Q: The target is the iron transporter FeoA: MPNNVCLLSDLTPGDSAIITSISEEAPDAVRRRLNDLGFAPGTPITMTRRAPMGDPSMFRLRDYNICLRKSEAQQLHVTTPTSP

The starting antibody Fv, with heavy (HC) and light (LC) chains each numbered sequentially, is: VH: DVQLQESGPSLVKPSQTLSLTCSVTGDSVTFGWWSWIRKFPGNRLEYMGYVSNNGKTGYNPSLKSRISITRDTSKNQYYLDLNSVTTEDTATYYCANALFIYWGQGTLVTVSA VL: DIVLTQSPATLSVTPGNSVSLSCRASQSAGVGLHWYQQKSHESPRLLIKAAKYRDSGIPSRFSGSGSGTDFTLSINSVETEDFGMYFCQQMYSFPLTFGGGTKLEIK

Modelled complex:
């Protein structure tokens, strides 16, 4: 498996990525919400913080921060420059 | 707006360590990845590696243990150290943000006796 | 390593005409491929993200397409400021790699 492709939910604090796609399995309501929040293909994002309980996670998109639950973030495929 | 600026020597002797500094303004090195890339004579680009906001690094295996990328968050700078250089390390060195690829202007480093 | 092969190496064009630049990957790069422009004595400038999404401020005459192993950068109605080098770069598999470049020059 390519080691620079993962799910947004796999990022740890400080990781950055570019969104490549939304899962075809994503429920329509989730897909619409992610698009409305700005999580669209081509969008650069940074994972900044995870809540102490491990969910939700906070992500920075250019000008603002948004929290996503793992169930939402796992619907987004991303590419990262991280090493294996 | 984000700006990156390389600084360091333009001439290094073989077997020495090449050390460069990237100064970042308009964003913080505490977020995202910060990379070094070099361009050889003949226009071939090589991704050298990165340091992340939490200090983790990833290096191109072609550089093996010769490379070290570090940062100083208080100065908002990050650094390249490349050990045991040869004439084949002559290149223009760029610092860049790995995601959006904001690039510095580049600095030519010549490795020559 | 994913090897990116760009063709042609040099492309001569009269301003106003359209061109396409090819980038082929030795193995699938998914859509994790980016395009950069570099003019003489300048740093690279990001044009296209994730195969087809223009970066902010990039003119609409630039477009990208492709996935997997075949990628194309298209420039409609080339302008004089477009001449220079174009590089593709993959962020699909580490180490990140660049193509050898295509030089776009005035005919």

A: All structures and binding outcomes here are predicted by a model, not measured.

Q: Does changing HC phenylalanine 31 to leucine compromise recognition of the target?

A: No, predicted recognition is essentially unaffected. In CDR-H1, Phe31 rests against FeoA Thr48, whereas leucine only grazes FeoA Gly14. A light-chain hydrogen bond to FeoA Asn4 also disappears, at no evident cost. The starting design remains the incumbent, the best so far.

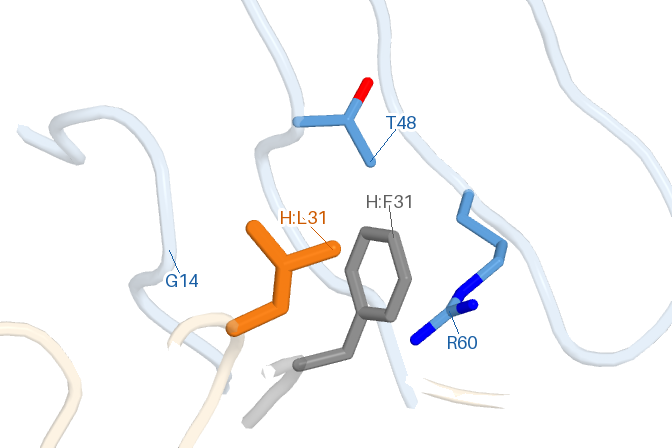
HC phenylalanine 31 to leucine, with the old side chain gray, the new one orange, and FeoA Gly14, Thr48 and Arg60 blue. Throughout, dashed lines are the polar contacts of just the one model drawn; only those that persist from model to model count as bonds in the text.

Q: Does changing LC tyrosine 53 to aspartate, tyrosine 92 to isoleucine and phenylalanine 94 to glutamine sacrifice binding strength?

A: Yes, much of the predicted strength is sacrificed. In the incumbent, LC Tyr53 covers FeoA Pro41 and Gly42, LC Tyr92 meets Pro2 and Val5, and LC Phe94 meets Ser83 and Pro84. Aromatic rings suit proline surfaces, so removing them may explain the loss, but the variant has no reliable placement.

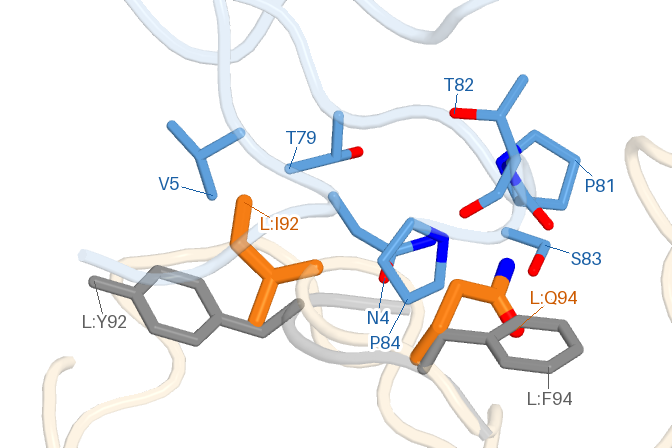
LC phenylalanine 94 to glutamine and tyrosine 92 to isoleucine, overlaid on the incumbent's pose near FeoA Val5, Ser83 and Pro84.

Q: Is changing HC phenylalanine 100 to methionine, with LC tyrosine 53 to arginine and phenylalanine 94 to proline, likely to strengthen binding?

A: No, predicted binding is far weaker, and the docking is uncertain. HC Phe100 has no consistent target contact, so the lost light-chain rings are plausible culprits, though this step cannot separate the changes.

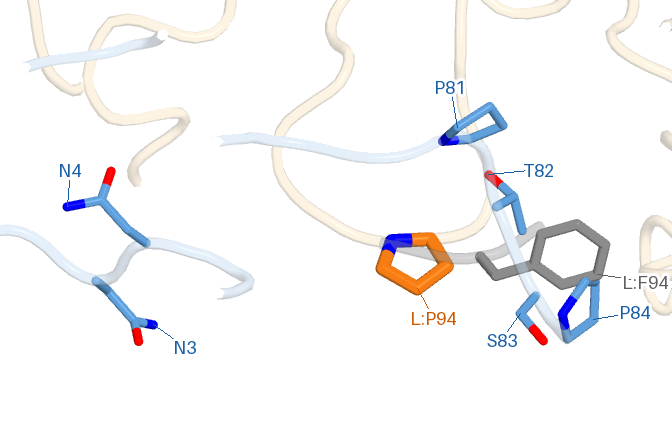
LC phenylalanine 94 to proline, near FeoA Ser83 and Pro84.

Q: Does changing LC valine 31 to asparagine, tyrosine 53 to lysine and methionine 91 to glutamine compromise recognition?

A: Yes, modelled recognition is compromised. The incumbent sets LC Val31 against FeoA Thr20, and LC Met91 against Thr80 and Pro81. More polar replacements may pack less well, but no dependable complex emerges to confirm that.

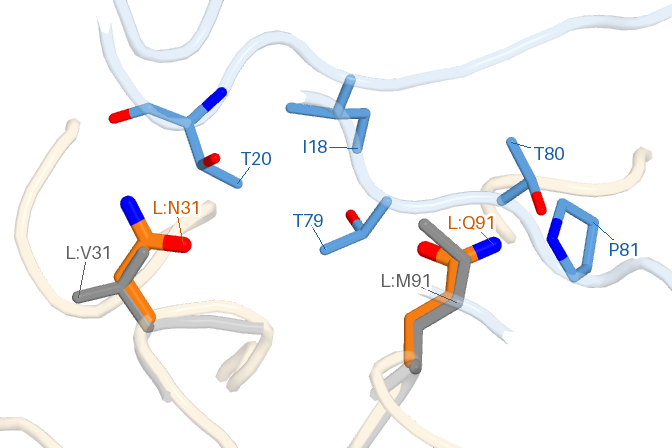
LC methionine 91 to glutamine and valine 31 to asparagine, overlaid on the incumbent's pose near FeoA Thr20, Thr80 and Pro81.

Q: Does LC methionine 91 to phenylalanine sacrifice binding strength?

A: No, computed strength is preserved. This CDR-L3 position trades FeoA Thr80 and Pro81 for Ile18 and Thr79. Elsewhere, HC Ile101 reaches FeoA Arg62 while HC Leu99 leaves Ser16 and Ala17. Gains and losses seem to cancel, and the incumbent stays.

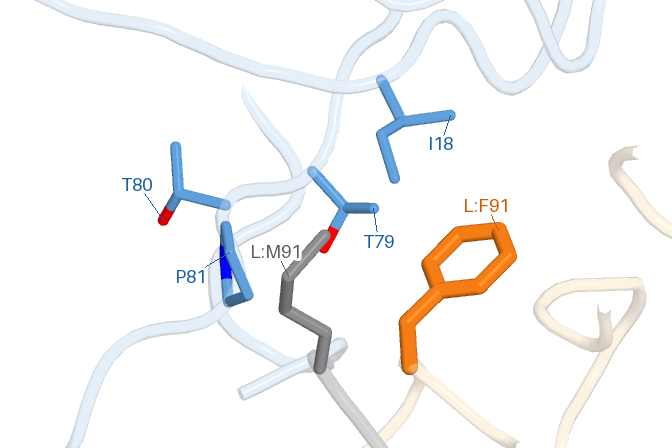
LC methionine 91 to phenylalanine, among FeoA Ile18, Thr79, Thr80 and Pro81.

Q: Is HC alanine 98 to glycine likely to strengthen binding?

A: No, it is predicted to be neutral. Without its methyl group, this CDR-H3 residue goes from packing against FeoA Pro81 to merely brushing it. A new backbone hydrogen bond from LC Met91 to FeoA Asn4 may compensate. Alanine stays.

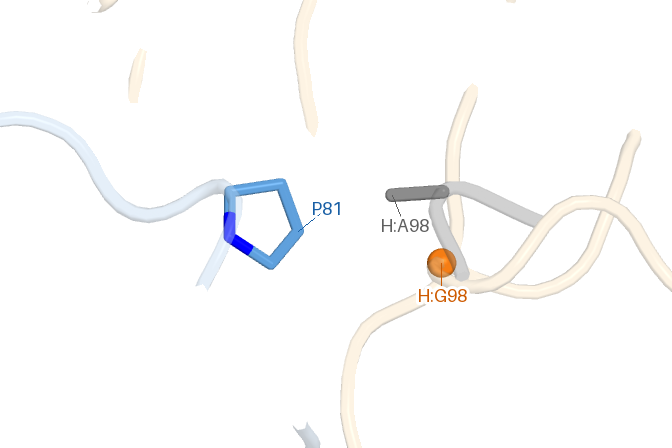
HC alanine 98 to glycine, beside FeoA Pro81.

Q: Does LC glycine 32 to tyrosine compromise recognition?

A: Yes, predicted recognition suffers badly. This CDR-L1 glycine lies just within reach of FeoA Thr79, and with tyrosine the antibody finds no convincing fit. There may be no room for a large ring here.

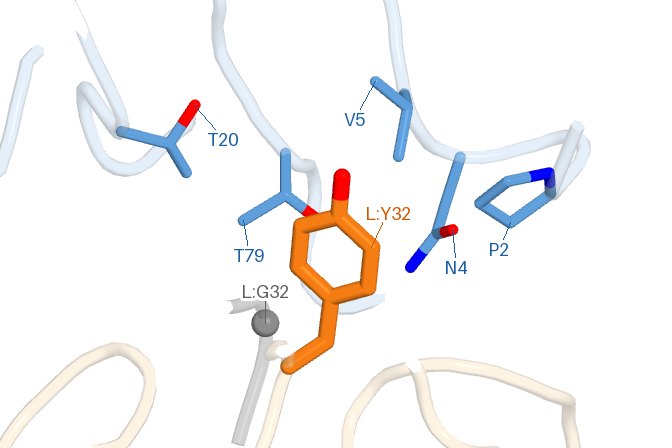
LC glycine 32 to tyrosine, near FeoA Asn4, Thr20 and Thr79.

Q: Does changing HC glycine 32 to tyrosine and asparagine 53 to phenylalanine, with LC leucine 96 to isoleucine, sacrifice strength?

A: Yes, computed strength falls sharply. HC Gly32 skims FeoA Gly14, Ser16 and Thr46, HC Asn53 sits on Gly14, and LC Leu96 meets Pro81. The added rings might crowd the surface around FeoA Gly14, but the variant's contacts are too uncertain to tell.

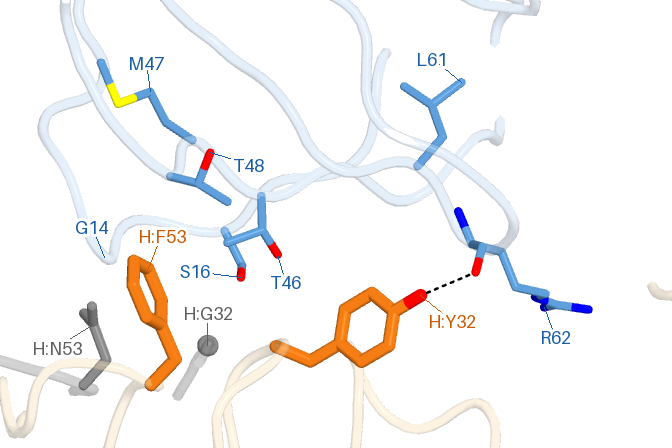
HC glycine 32 to tyrosine and asparagine 53 to phenylalanine, near FeoA Gly14, Ser16 and Thr46.

Q: Is changing LC lysine 49 to leucine, serine 56 to glutamine and phenylalanine 94 to arginine likely to strengthen binding?

A: No, it is expected to weaken it. The framework residue LC Lys49 donates a hydrogen bond to the backbone of FeoA Gly42, which a leucine side chain cannot do. LC Ser56 only grazes FeoA Arg62, while the ring on Pro84 is again removed. Without a trustworthy pose, the cause stays open.

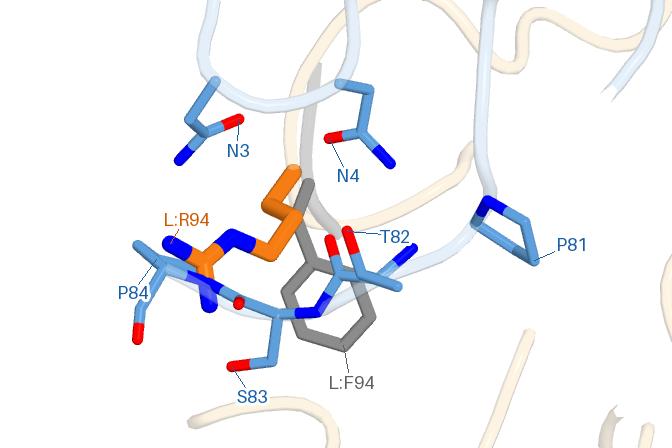
LC phenylalanine 94 to arginine, overlaid on the incumbent's pose near FeoA Ser83 and Pro84.

Q: Does changing HC phenylalanine 31 to leucine and phenylalanine 100 to leucine, with LC tyrosine 92 to asparagine, compromise recognition?

A: No, modelled recognition is about the same. HC Leu31 keeps the contact with FeoA Thr48, and HC position 100 still has no steady partner. LC Asn92 gives up FeoA Pro2, Asn4 and Val5 for a backbone hydrogen bond to Thr82, while HC Tyr50 loses its bond to Ser83. The starting design is still the incumbent.

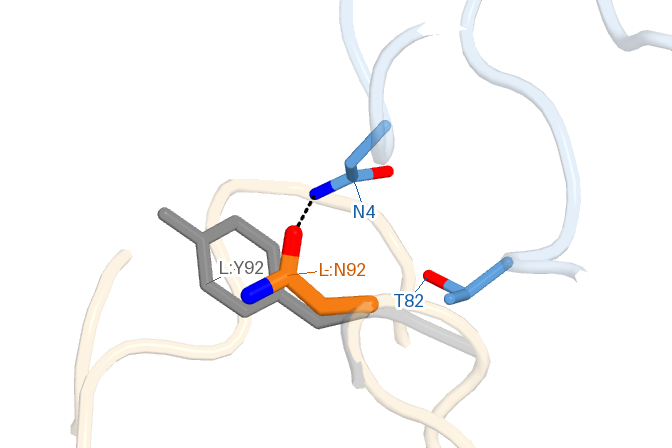
LC tyrosine 92 to asparagine near FeoA Asn4 and Thr82, with the old binder overlaid on the new pose.

Q: Does changing LC lysine 49 to arginine, serine 56 to tryptophan and tyrosine 92 to leucine sacrifice strength?

A: Yes, predicted strength drops, and no clear binding mode appears. Arginine keeps the charge but may fit poorly at FeoA Gly42. Added bulk near FeoA Arg62, or the lost ring by Pro2 and Val5, could equally be responsible.

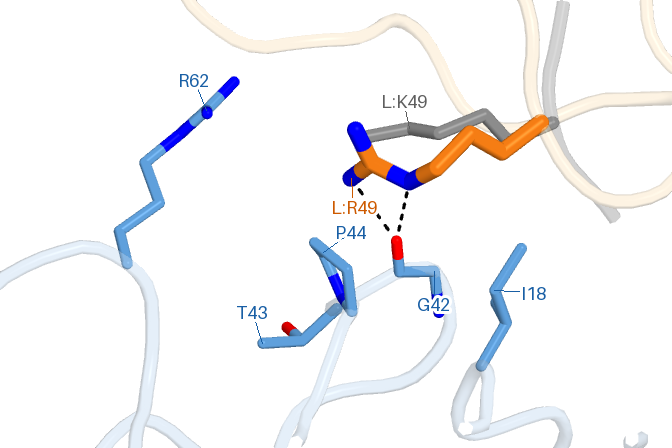
LC lysine 49 to arginine, near FeoA Ile18, Gly42 and Pro44.

Q: Is LC methionine 91 to tryptophan likely to strengthen binding?

A: Yes, predicted binding is stronger, making this the new incumbent. Tryptophan reaches FeoA Ile18 and Thr79, as phenylalanine does, but also holds Pro81, so its wider span may be the advantage. HC Leu99 moves from FeoA Ser16 and Ala17 onto Pro81, and HC Asn53 gains a hydrogen bond to the Gly14 backbone.

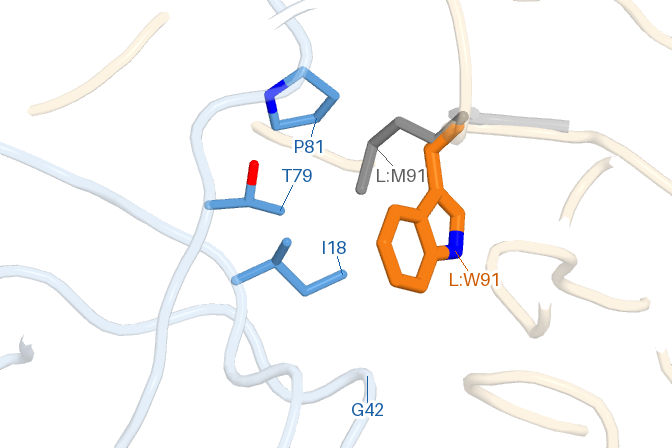
LC methionine 91 to tryptophan near FeoA Ile18, Thr79 and Pro81, with the old binder overlaid on the new pose.

Q: Does changing HC tryptophan 33 to lysine, with LC tryptophan 91 to phenylalanine and tyrosine 92 to asparagine, compromise recognition?

A: No, modelled recognition improves, and all three changes carry forward. The pose shifts, and HC Lys33 replaces broad packing on FeoA Ser16, Ala17 and Thr80 through Thr82 with a hydrogen bond to Ser83. LC Phe91 lies along FeoA Thr79 through Pro81 and pairs its backbone with that of Thr82. LC position 92 leaves FeoA Met1 to hydrogen bond with Asn4 and, through its backbone, Thr82.

Both light-chain residues appear in earlier neutral steps, so the benefit may depend on the combination.

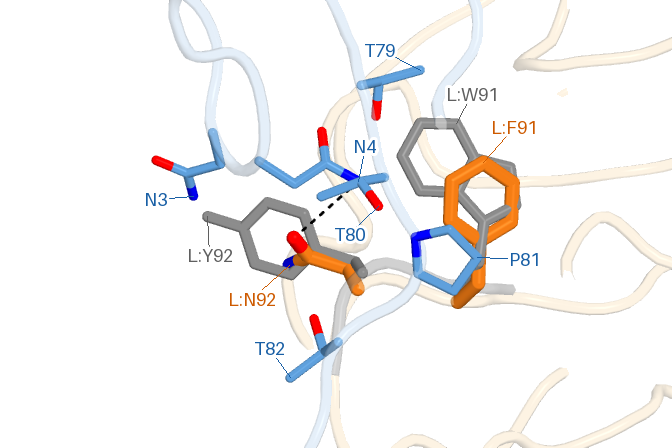
LC tryptophan 91 to phenylalanine and tyrosine 92 to asparagine near FeoA Asn4, Pro81 and Thr82, with the old binder overlaid on the new pose.

Q: Does changing HC phenylalanine 31 to leucine, with LC glycine 32 to alanine and asparagine 92 to aspartate, sacrifice strength?

A: No, computed strength holds. HC Leu31 settles more closely on FeoA Thr48, and LC Ala32 on Asn4, suggesting that a methyl fits where tyrosine does not. LC Asp92 still touches FeoA Asn4 but loses asparagine's hydrogen bonds, perhaps offsetting those gains. The incumbent is unchanged.

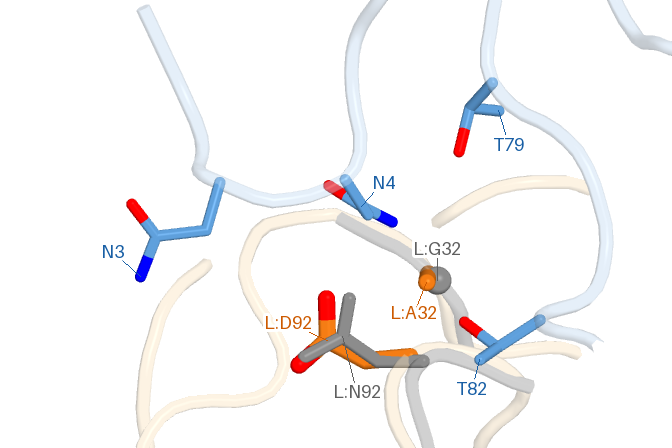
LC asparagine 92 to aspartate and glycine 32 to alanine, near FeoA Asn4, Thr79 and Thr82.

Q: Is changing HC glycine 32 to glutamate, with LC tyrosine 53 to phenylalanine and leucine 96 to tyrosine, likely to strengthen binding?

A: Yes, that is the prediction, and this becomes the incumbent. Where leucine hardly reaches FeoA Thr82, LC Tyr96 presses on Pro81 and Thr82 and hydrogen bonds to Ser83 and the Thr82 backbone. LC Phe53 stays on FeoA Pro41 and Gly42, exchanging a hydrogen bond at Thr20 for packing. HC Glu32 makes only glancing contacts. The new tyrosine looks the likeliest contributor, but no step isolates it.

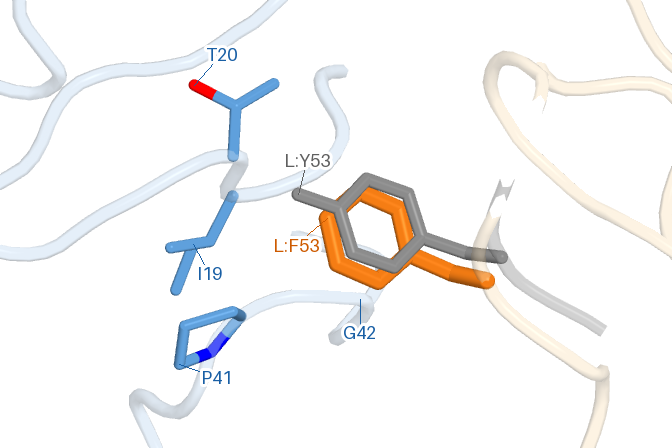
LC tyrosine 53 to phenylalanine, near FeoA Thr20, Pro41 and Gly42.

Q: Does LC serine 93 to asparagine compromise recognition?

A: No, predicted recognition is unaffected, probably because either residue only brushes FeoA Thr82. Serine stays.

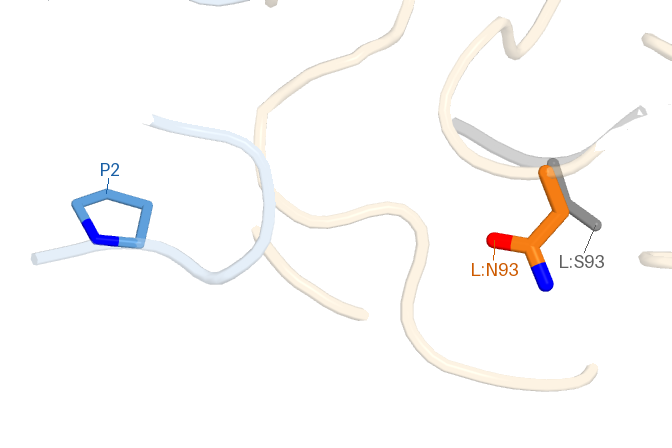
LC serine 93 to asparagine, shown with FeoA Pro2.

Q: Which design is best overall?

A: The incumbent, with HC Glu32 and Lys33 and LC Phe53, Phe91, Asn92 and Tyr96. It has a confidently modelled interface and far better predicted binding than the start: VH: DVQLQESGPSLVKPSQTLSLTCSVTGDSVTFEKWSWIRKFPGNRLEYMGYVSNNGKTGYNPSLKSRISITRDTSKNQYYLDLNSVTTEDTATYYCANALFIYWGQGTLVTVSA VL: DIVLTQSPATLSVTPGNSVSLSCRASQSAGVGLHWYQQKSHESPRLLIKAAKFRDSGIPSRFSGSGSGTDFTLSINSVETEDFGMYFCQQFNSFPYTFGGGTKLEIK

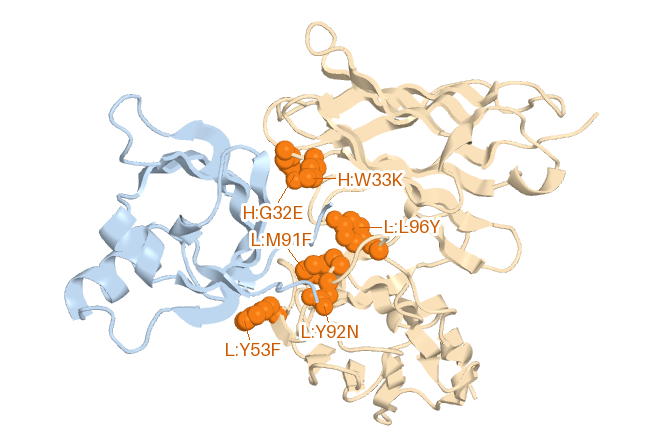
The whole final complex, with FeoA pale blue, the binder pale orange and side chains that differ from the start as orange spheres.

Q: What does FeoA want from a binder?

A: The predictions favor aromatic packing and hydrogen bonds along FeoA Thr79 through Pro84, largely from CDR-L3: a ring at LC 91 that reaches Pro81, phenylalanine at LC 94, tyrosine at LC 96, and asparagine at LC 92 linking Thr82 with Asn4. Around FeoA Gly42, they favor an uncharged ring at LC 53 and lysine at LC 49. Hydrophobic HC Leu99 covers FeoA Ser16 through Ile18, while acidic HC Asp27 and LC Asp55 form salt bridges with FeoA Arg60 and Arg62, respectively.

They disfavor a bulky ring at LC 32. Replacing LC Lys49, removing the rings at LC 53 and 94, or adding rings at HC 32 and 53 also looks risky, although that evidence comes only from combined changes.